Student: The target is a sulfurtransferase from Gammaproteobacteria, possibly just one domain of it: MNNWNIQFAKNTAKKLNITLNKMHWKIIFCMRNFYKKYNITPSTRILLQYMKKKNIFLTSQDLFILFPNGFMKNASKISGIPVNNNCF

The starting design is a 66-residue minibinder: MSKIEKIIEKYAPKFFRLLIKYEPELDEDAFDYLLELAFEAEDNLDEKKFKRAFKEVIKYAKEKKQ

Folding the sequences together gives this model.
Amino acid sequence: MNNWNIQFAKNTAKKLNITLNKMHWKIIFCMRNFYKKYNITPSTRILLQYMKKKNIFLTSQDLFILFPNGFMKNASKISGIPVNNNCF
Amino acid sequence: MSKIEKIIEKYAPKFFRLLIKYEPELDEDAFDYLLELAFEAEDNLDEKKFKRAFKEVIKYAKEKKQ
């Protein structure tokens, strides 16, 4: 966590073939803010509702388009927070 | 930090851990209700509403174990 910065996120995204745009950054910072506040990585559904209360309205399909090949896994890695395995 | 903020901070990690654990088994409307209730309680610093949300998620967890 204390080694995370914007360059770390960019390098991680590059390894995952993801070019970060403004919406990616909104998701990344929301995920980091949630983790800092509640000490747990949100599920996709919790994240969407958390972002909705901040007036950011996304669908699950939007997330899969922005972070292909496993949204939560790849978004968590880029955000520098623990990957939530969902217990399934 | 206020007394209410400290109480919410103390219980919120457990609330979200339980909610995530039982998300695959919870009814979709029940999940959304509990989540909204907790977020509203936090926004309004409403200790009673937050404790009610926490007790409800525990109740659902106990029912699923039986």

Where do they meet?

Tutor: The binder's first two helices cover a patch with a hydrophobic and aromatic middle, the target's F34, Y38, I40, I46 and Y50. Around it lie the target's positive K37, R45 and K53 and polar S43 and Q49. All structures and binding effects here come from computer modelling, not measurement. Each mutant carries swaps in the binder and is compared with the template, the best design so far.

Student: Take E to Q at position 9, P to A at 13 and L to I at 35. E9 has no steady contact, P13 touches the target's Y38, and L35 its I46 and Q49. What happens?

Tutor: Predicted affinity increases, making this the template. Q9 hydrogen-bonds to the target's K37 backbone, A13 keeps Y38, and I35 adds R45. Removing proline may also steady the first helix, but no swap can take sole credit.

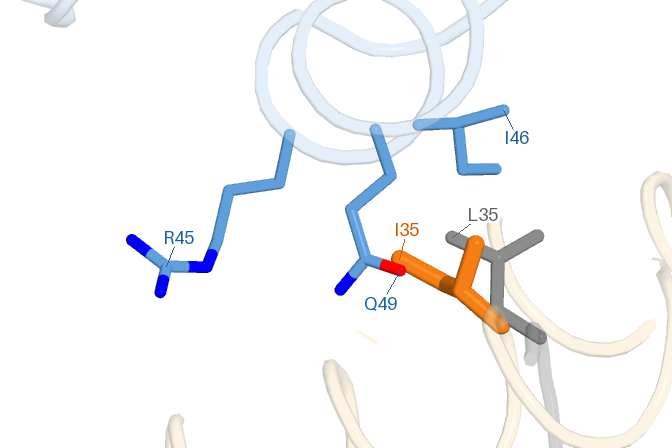
L to I at position 35 near the target's R45, I46 and Q49, with the old side chain gray, the new one orange and target residues blue. These views use one predicted model apiece and draw its polar contacts as dashes; only those that persist from model to model count as bonds in the text.

Student: What about A to L at position 12 and E to K at 28? The old residues lie against the target's Y38 and R45, respectively.

Tutor: The template stays, because predicted affinity decreases. L12 still touches Y38, but Q9 loses its hydrogen bond, and K28 puts a positive charge beside R45. Crowding or repulsion could be responsible.

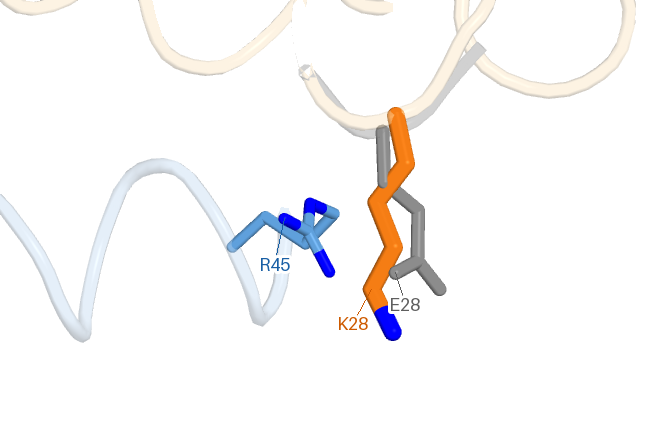
E to K at position 28 beside the target's R45.

Student: And F to L at position 16 with F to I at 39? F16 contacts the target's F34, Y38 and I46, and F39 its Q49, Y50 and K53.

Tutor: Predicted affinity decreases sharply, and no reliable bound arrangement emerges. Smaller aliphatic side chains probably cannot replace the broad surfaces of both rings at once.

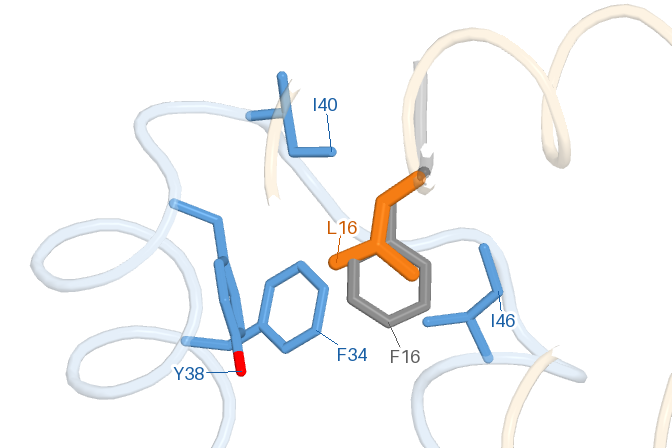
F to L at position 16 among the target's F34, Y38, I40 and I46.

Student: Suppose only the ring facing the target's Q49, Y50 and K53 changes, with F to M at position 39.

Tutor: That decreases predicted affinity. M39 keeps Y50 and K53 but loses Q49, as does the backbone of the binder's D32. Flexible methionine seems to fill this space less well than a flat ring.

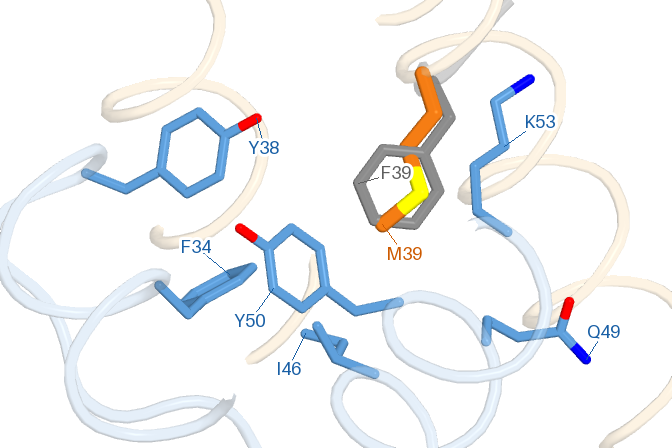
F to M at position 39 with the target's Q49, Y50 and K53.

Student: How about A to W at position 13, where alanine rests on the target's Y38?

Tutor: Predicted affinity decreases. Despite its size, W13 hardly reaches Y38, suggesting that the spot suits a small side chain.

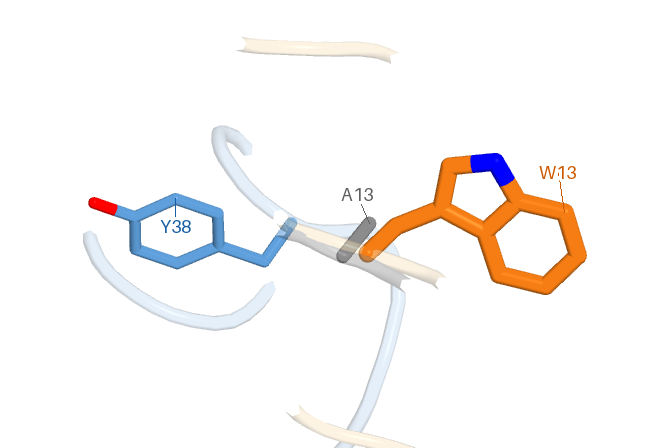
A to W at position 13 near the target's Y38.

Student: The binder's A53, in its third helix, has no steady target contact. What does A to L at position 53 do?

Tutor: It increases predicted affinity and is carried into the template. L53 makes no steady contact either. Elsewhere, the binder's E36 gains a backbone hydrogen bond with the target's Q49, while its E23 loses a bond to S43. Leucine may pack the helical bundle better, but the contacts leave the gain unexplained.

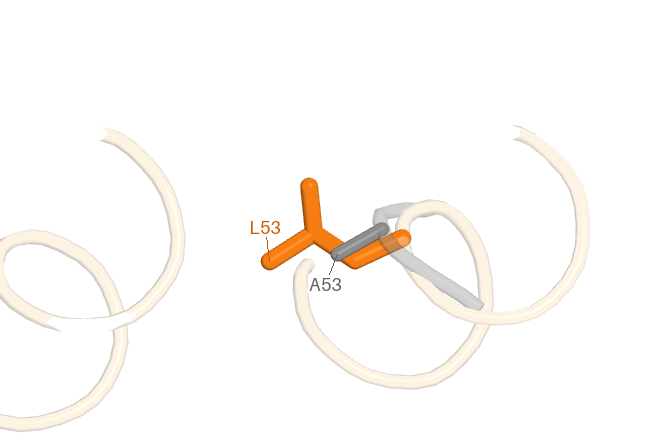
A to L at position 53, with no target residue close enough to draw.

Student: Consider Q to M at position 9 and F to Y at 16. Q9 bonds to the target's K37 backbone and touches Y38, while F16 meets F34, Y38 and I46.

Tutor: A decrease in predicted affinity follows. M9 touches K37, but its side chain cannot donate that hydrogen bond. Y16 keeps the same neighbors, though its hydroxyl may fit poorly in such hydrophobic surroundings. Either could matter.

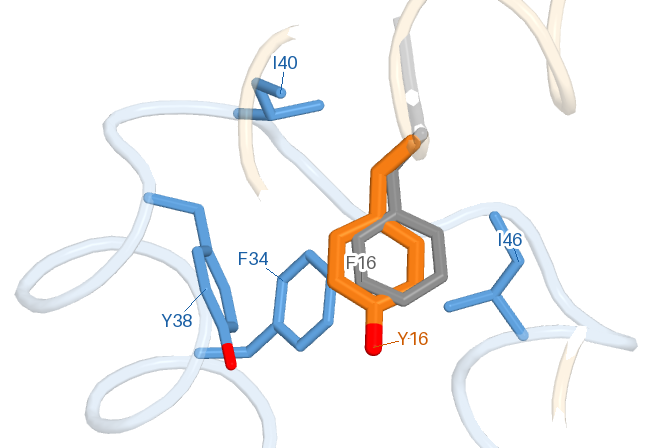
F to Y at position 16 among the target's F34, Y38, I40 and I46.

Student: What of L to I at position 19, D to K at 29 and K to L at 65? None of the old residues steadily touches the target.

Tutor: Together they decrease predicted affinity. I19 reaches the target's I46, and the other two stay clear. The binder's second helix loses its backbone bonds with Q49 and its I35 contact with R45, so it may have shifted.

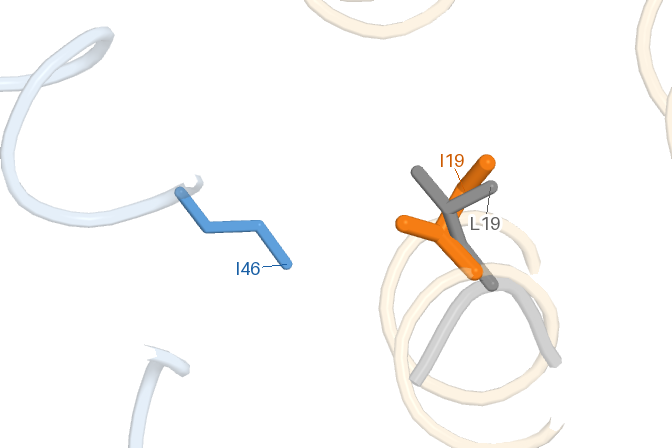
L to I at position 19 near the target's I46.

Student: Now take A to V at position 13, R to K at 17 and E to D at 23. A13 touches the target's Y38, R17 its I40, and E23 only grazes S43 and R45.

Tutor: The decrease in predicted affinity is large. V13 and K17 keep their partners, and D23 even forms a salt bridge with R45. However, the binder's F31 comes away from R45 and I46, and that lost packing may outweigh the new charge pair.

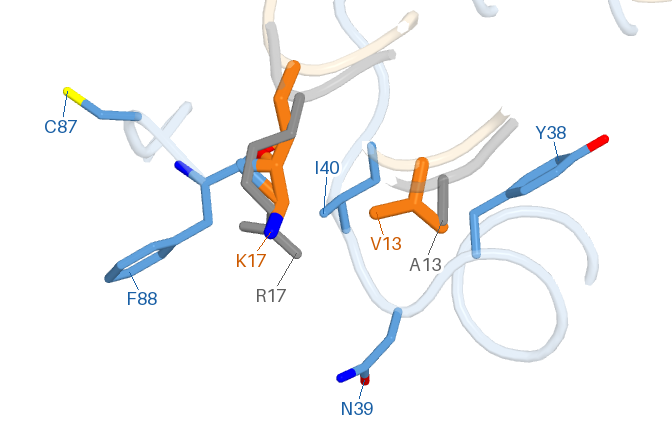
R to K at position 17 and A to V at 13, with the target's Y38, N39 and I40.

Student: And A to L at position 12 with F to Q at 31? A12 meets the target's Y38, and F31 its R45 and I46.

Tutor: Predicted affinity decreases steeply. L12 retains Y38, while Q31 keeps R45 but loses I46. Bulk at 12, lost hydrophobic contact at 31, or both may be the cause.

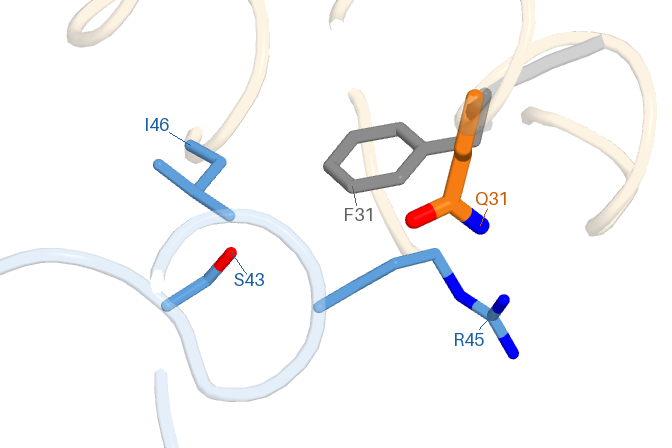
F to Q at position 31 beside the target's S43, R45 and I46.

Student: What if F to Q at position 31 comes with Q to D at 9 and E to K at 36? F31 covers the target's R45 and I46, Q9 meets K37 and Y38, and E36 has its backbone bond with Q49.

Tutor: Predicted affinity is about unchanged, so the template stays. D9 forms a salt bridge with K37, Q31 again lacks I46, and K36 only brushes Q49. The bridge may offset the losses, or the ring at 31 may be less essential than it appeared.

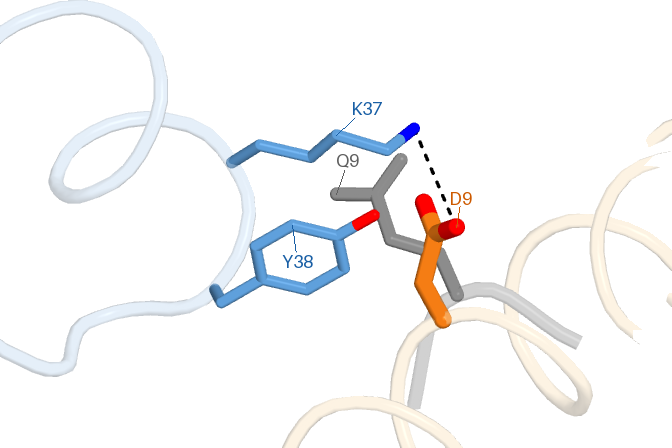
Q to D at position 9 near the target's K37 and Y38.

Student: Combine Q to D at position 9 with R to L at 17 and D to Y at 43. Q9 meets the target's K37 and Y38, R17 its I40, and the binder's D43 pairs with its K53.

Tutor: Here predicted affinity decreases greatly. D9 again pairs with K37 and L17 keeps I40, but Y43 has no steady contact. Losing the salt bridge to K53 is a plausible cause, though it is not isolated.

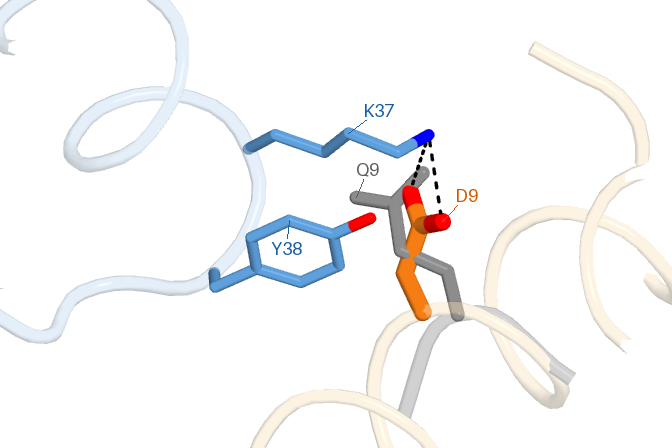
Q to D at position 9 with the target's K37 and Y38.

Student: E28 lies against the target's R45. How does E to W at position 28 fare?

Tutor: It brings a large decrease in predicted affinity. W28 still touches R45, but the binder's D32 and E36 lose their backbone bonds with Q49. The bulky ring may push the second helix out of place.

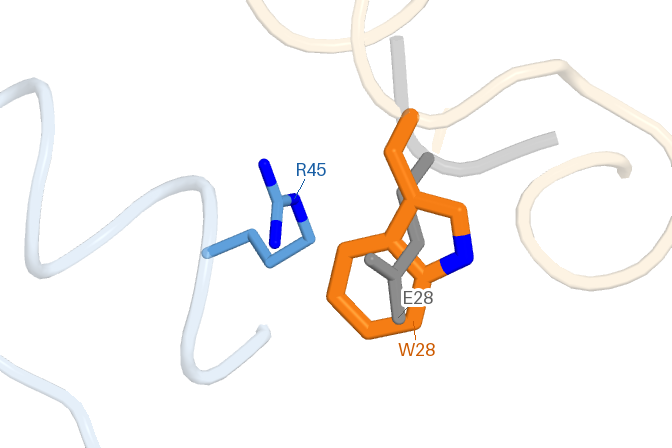
E to W at position 28 beside the target's R45.

Student: And E to P at position 42? The binder's E42 forms a salt bridge with the target's K37 and a hydrogen bond with Y38.

Tutor: Predicted affinity decreases drastically, with no trustworthy placement of the binder. Proline can make neither interaction and probably distorts the helix too.

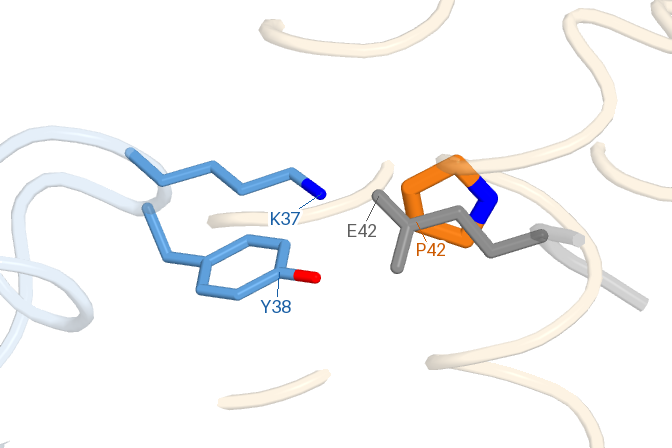
E to P at position 42 near the target's K37 and Y38.

Student: What about D to N at position 32? D32 pairs with the target's R45 and has a backbone bond with Q49.

Tutor: Predicted affinity decreases. N32 loses the salt bridge and scarcely contacts Q49. Since the two side chains are so similar in shape, the negative charge is probably what counts.

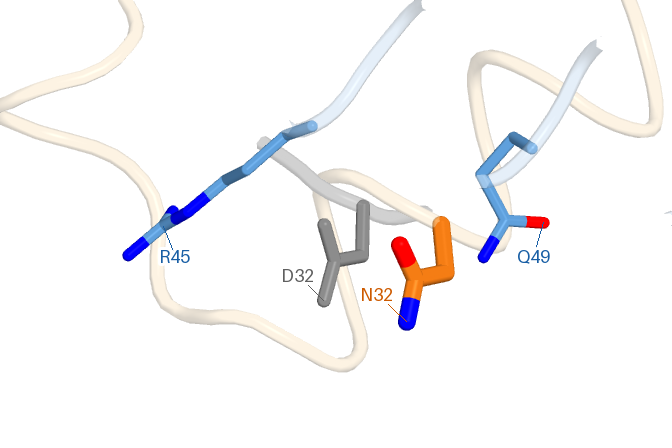
D to N at position 32 with the target's R45 and Q49.

Student: Take Q to E at position 9, E to V at 28 and I to V at 35. Q9 meets the target's K37 and Y38, E28 its R45, and I35 its R45, I46 and Q49.

Tutor: Predicted affinity holds roughly steady, and nothing is carried forward. E9 keeps both neighbors without the hydrogen bond, V28 touches R45, and V35 retains only Q49. Position 28 apparently can do without a negative charge.

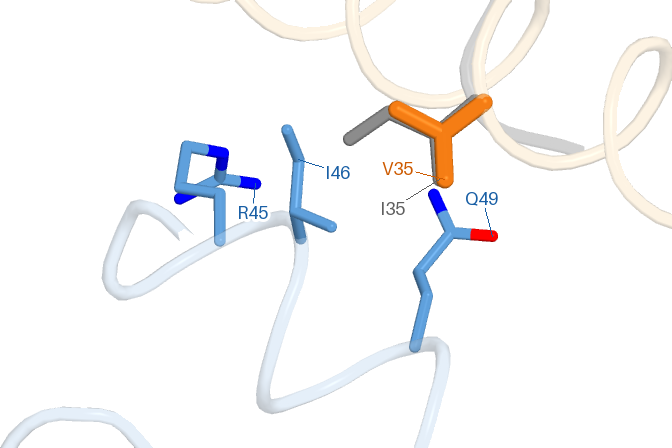
I to V at position 35 near the target's R45, I46 and Q49.

Student: And I to V at position 35 alone, trimming the side chain that meets the target's R45, I46 and Q49?

Tutor: There is little change in predicted affinity, so I35 stays. V35 keeps just Q49, while the binder's E23 regains its bond to S43. The extra reach of isoleucine seems dispensable.

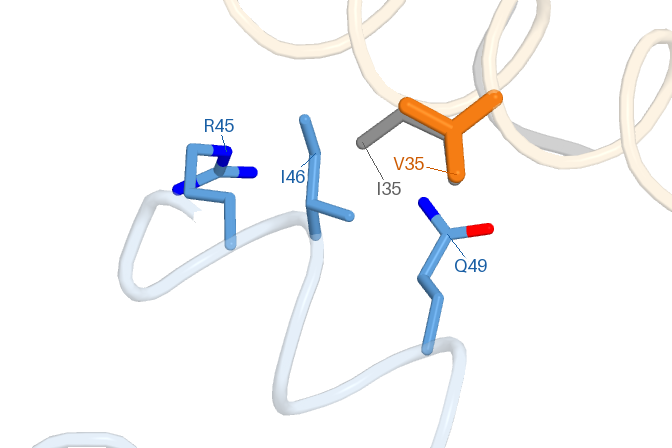
I to V at position 35 on its own, with the target's R45, I46 and Q49.

Student: Consider I to K at position 20 and E to Q at 36. I20 touches the target's P42 and I46, and E36 has the backbone bond with Q49.

Tutor: Predicted affinity increases, and this mutant becomes the template. K20 lies along the target's I40, I46 and N85 and hydrogen-bonds to its T41 backbone. The binder's Q36 and D32 both bond to Q49. Lysine's long carbon chain and polar tip plausibly suit this loop, though either swap could supply the gain.

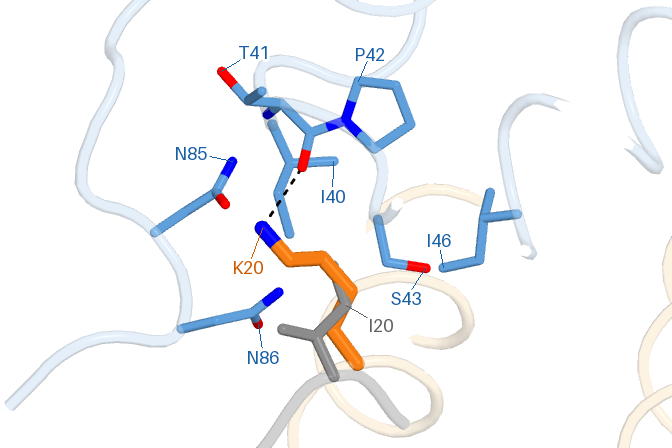
I to K at position 20 with the target's I40, T41, I46 and N85.

Student: What about L to M at position 19, E to D at 23 and F to Y at 31? L19 now touches the target's I46, E23 bonds to S43, and F31 covers R45 and I46.

Tutor: They decrease predicted affinity substantially. M19 barely reaches I46, Y31 keeps only R45, and the shorter D23 loses S43. Poorer coverage of I46 may contribute, but the effects cannot be separated.

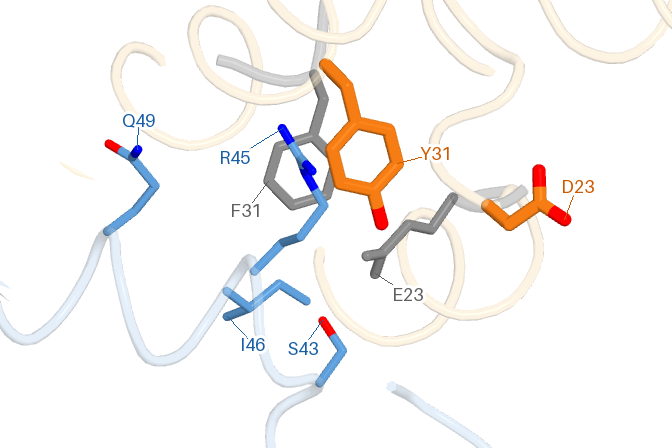
F to Y at position 31 and E to D at 23, with the target's S43, R45, I46 and Q49.

Student: Which design comes out best?

Tutor: The template carrying Q9, A13, K20, I35, Q36 and L53. Its predicted affinity is far above the start's, and its interface is modelled with confidence: MSKIEKIIQKYAAKFFRLLKKYEPELDEDAFDYLIQLAFEAEDNLDEKKFKRLFKEVIKYAKEKKQ

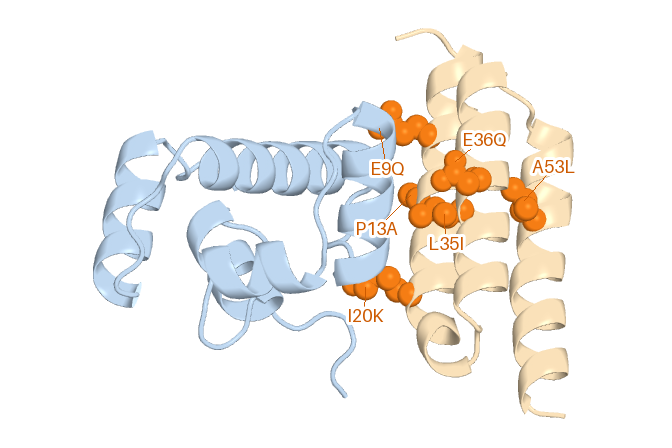
The whole final complex, with the target pale blue, the binder pale orange and side chains that differ from the start as orange spheres.

Student: So what does this target want from a binder?

Tutor: The predictions favor phenylalanine at binder position 39, against the target's Q49, Y50 and K53, and probably at 16, against F34, Y38 and I46. Hydrophobic residues at 19, 31 and 35 surround I46, with some tolerance at 31 and 35. Small residues appear best at 12 and 13, beside Y38.

Around that core, they favor acids at binder positions 32, 42 and 43, facing the target's R45, K37 and K53, with the clearest evidence at 32. Q9 and K20 bond to the target's backbone and Q36 to its Q49, though each arrives alongside other swaps. Leucine at binder position 53 helps without a steady target contact.

They disfavor tryptophan at 13 or 28, proline at 42, and removing the charge at 32 or the ring at 39. Leucine at 12, aspartate at 23 and lysine at 28 are also suspect, but appear only in combinations.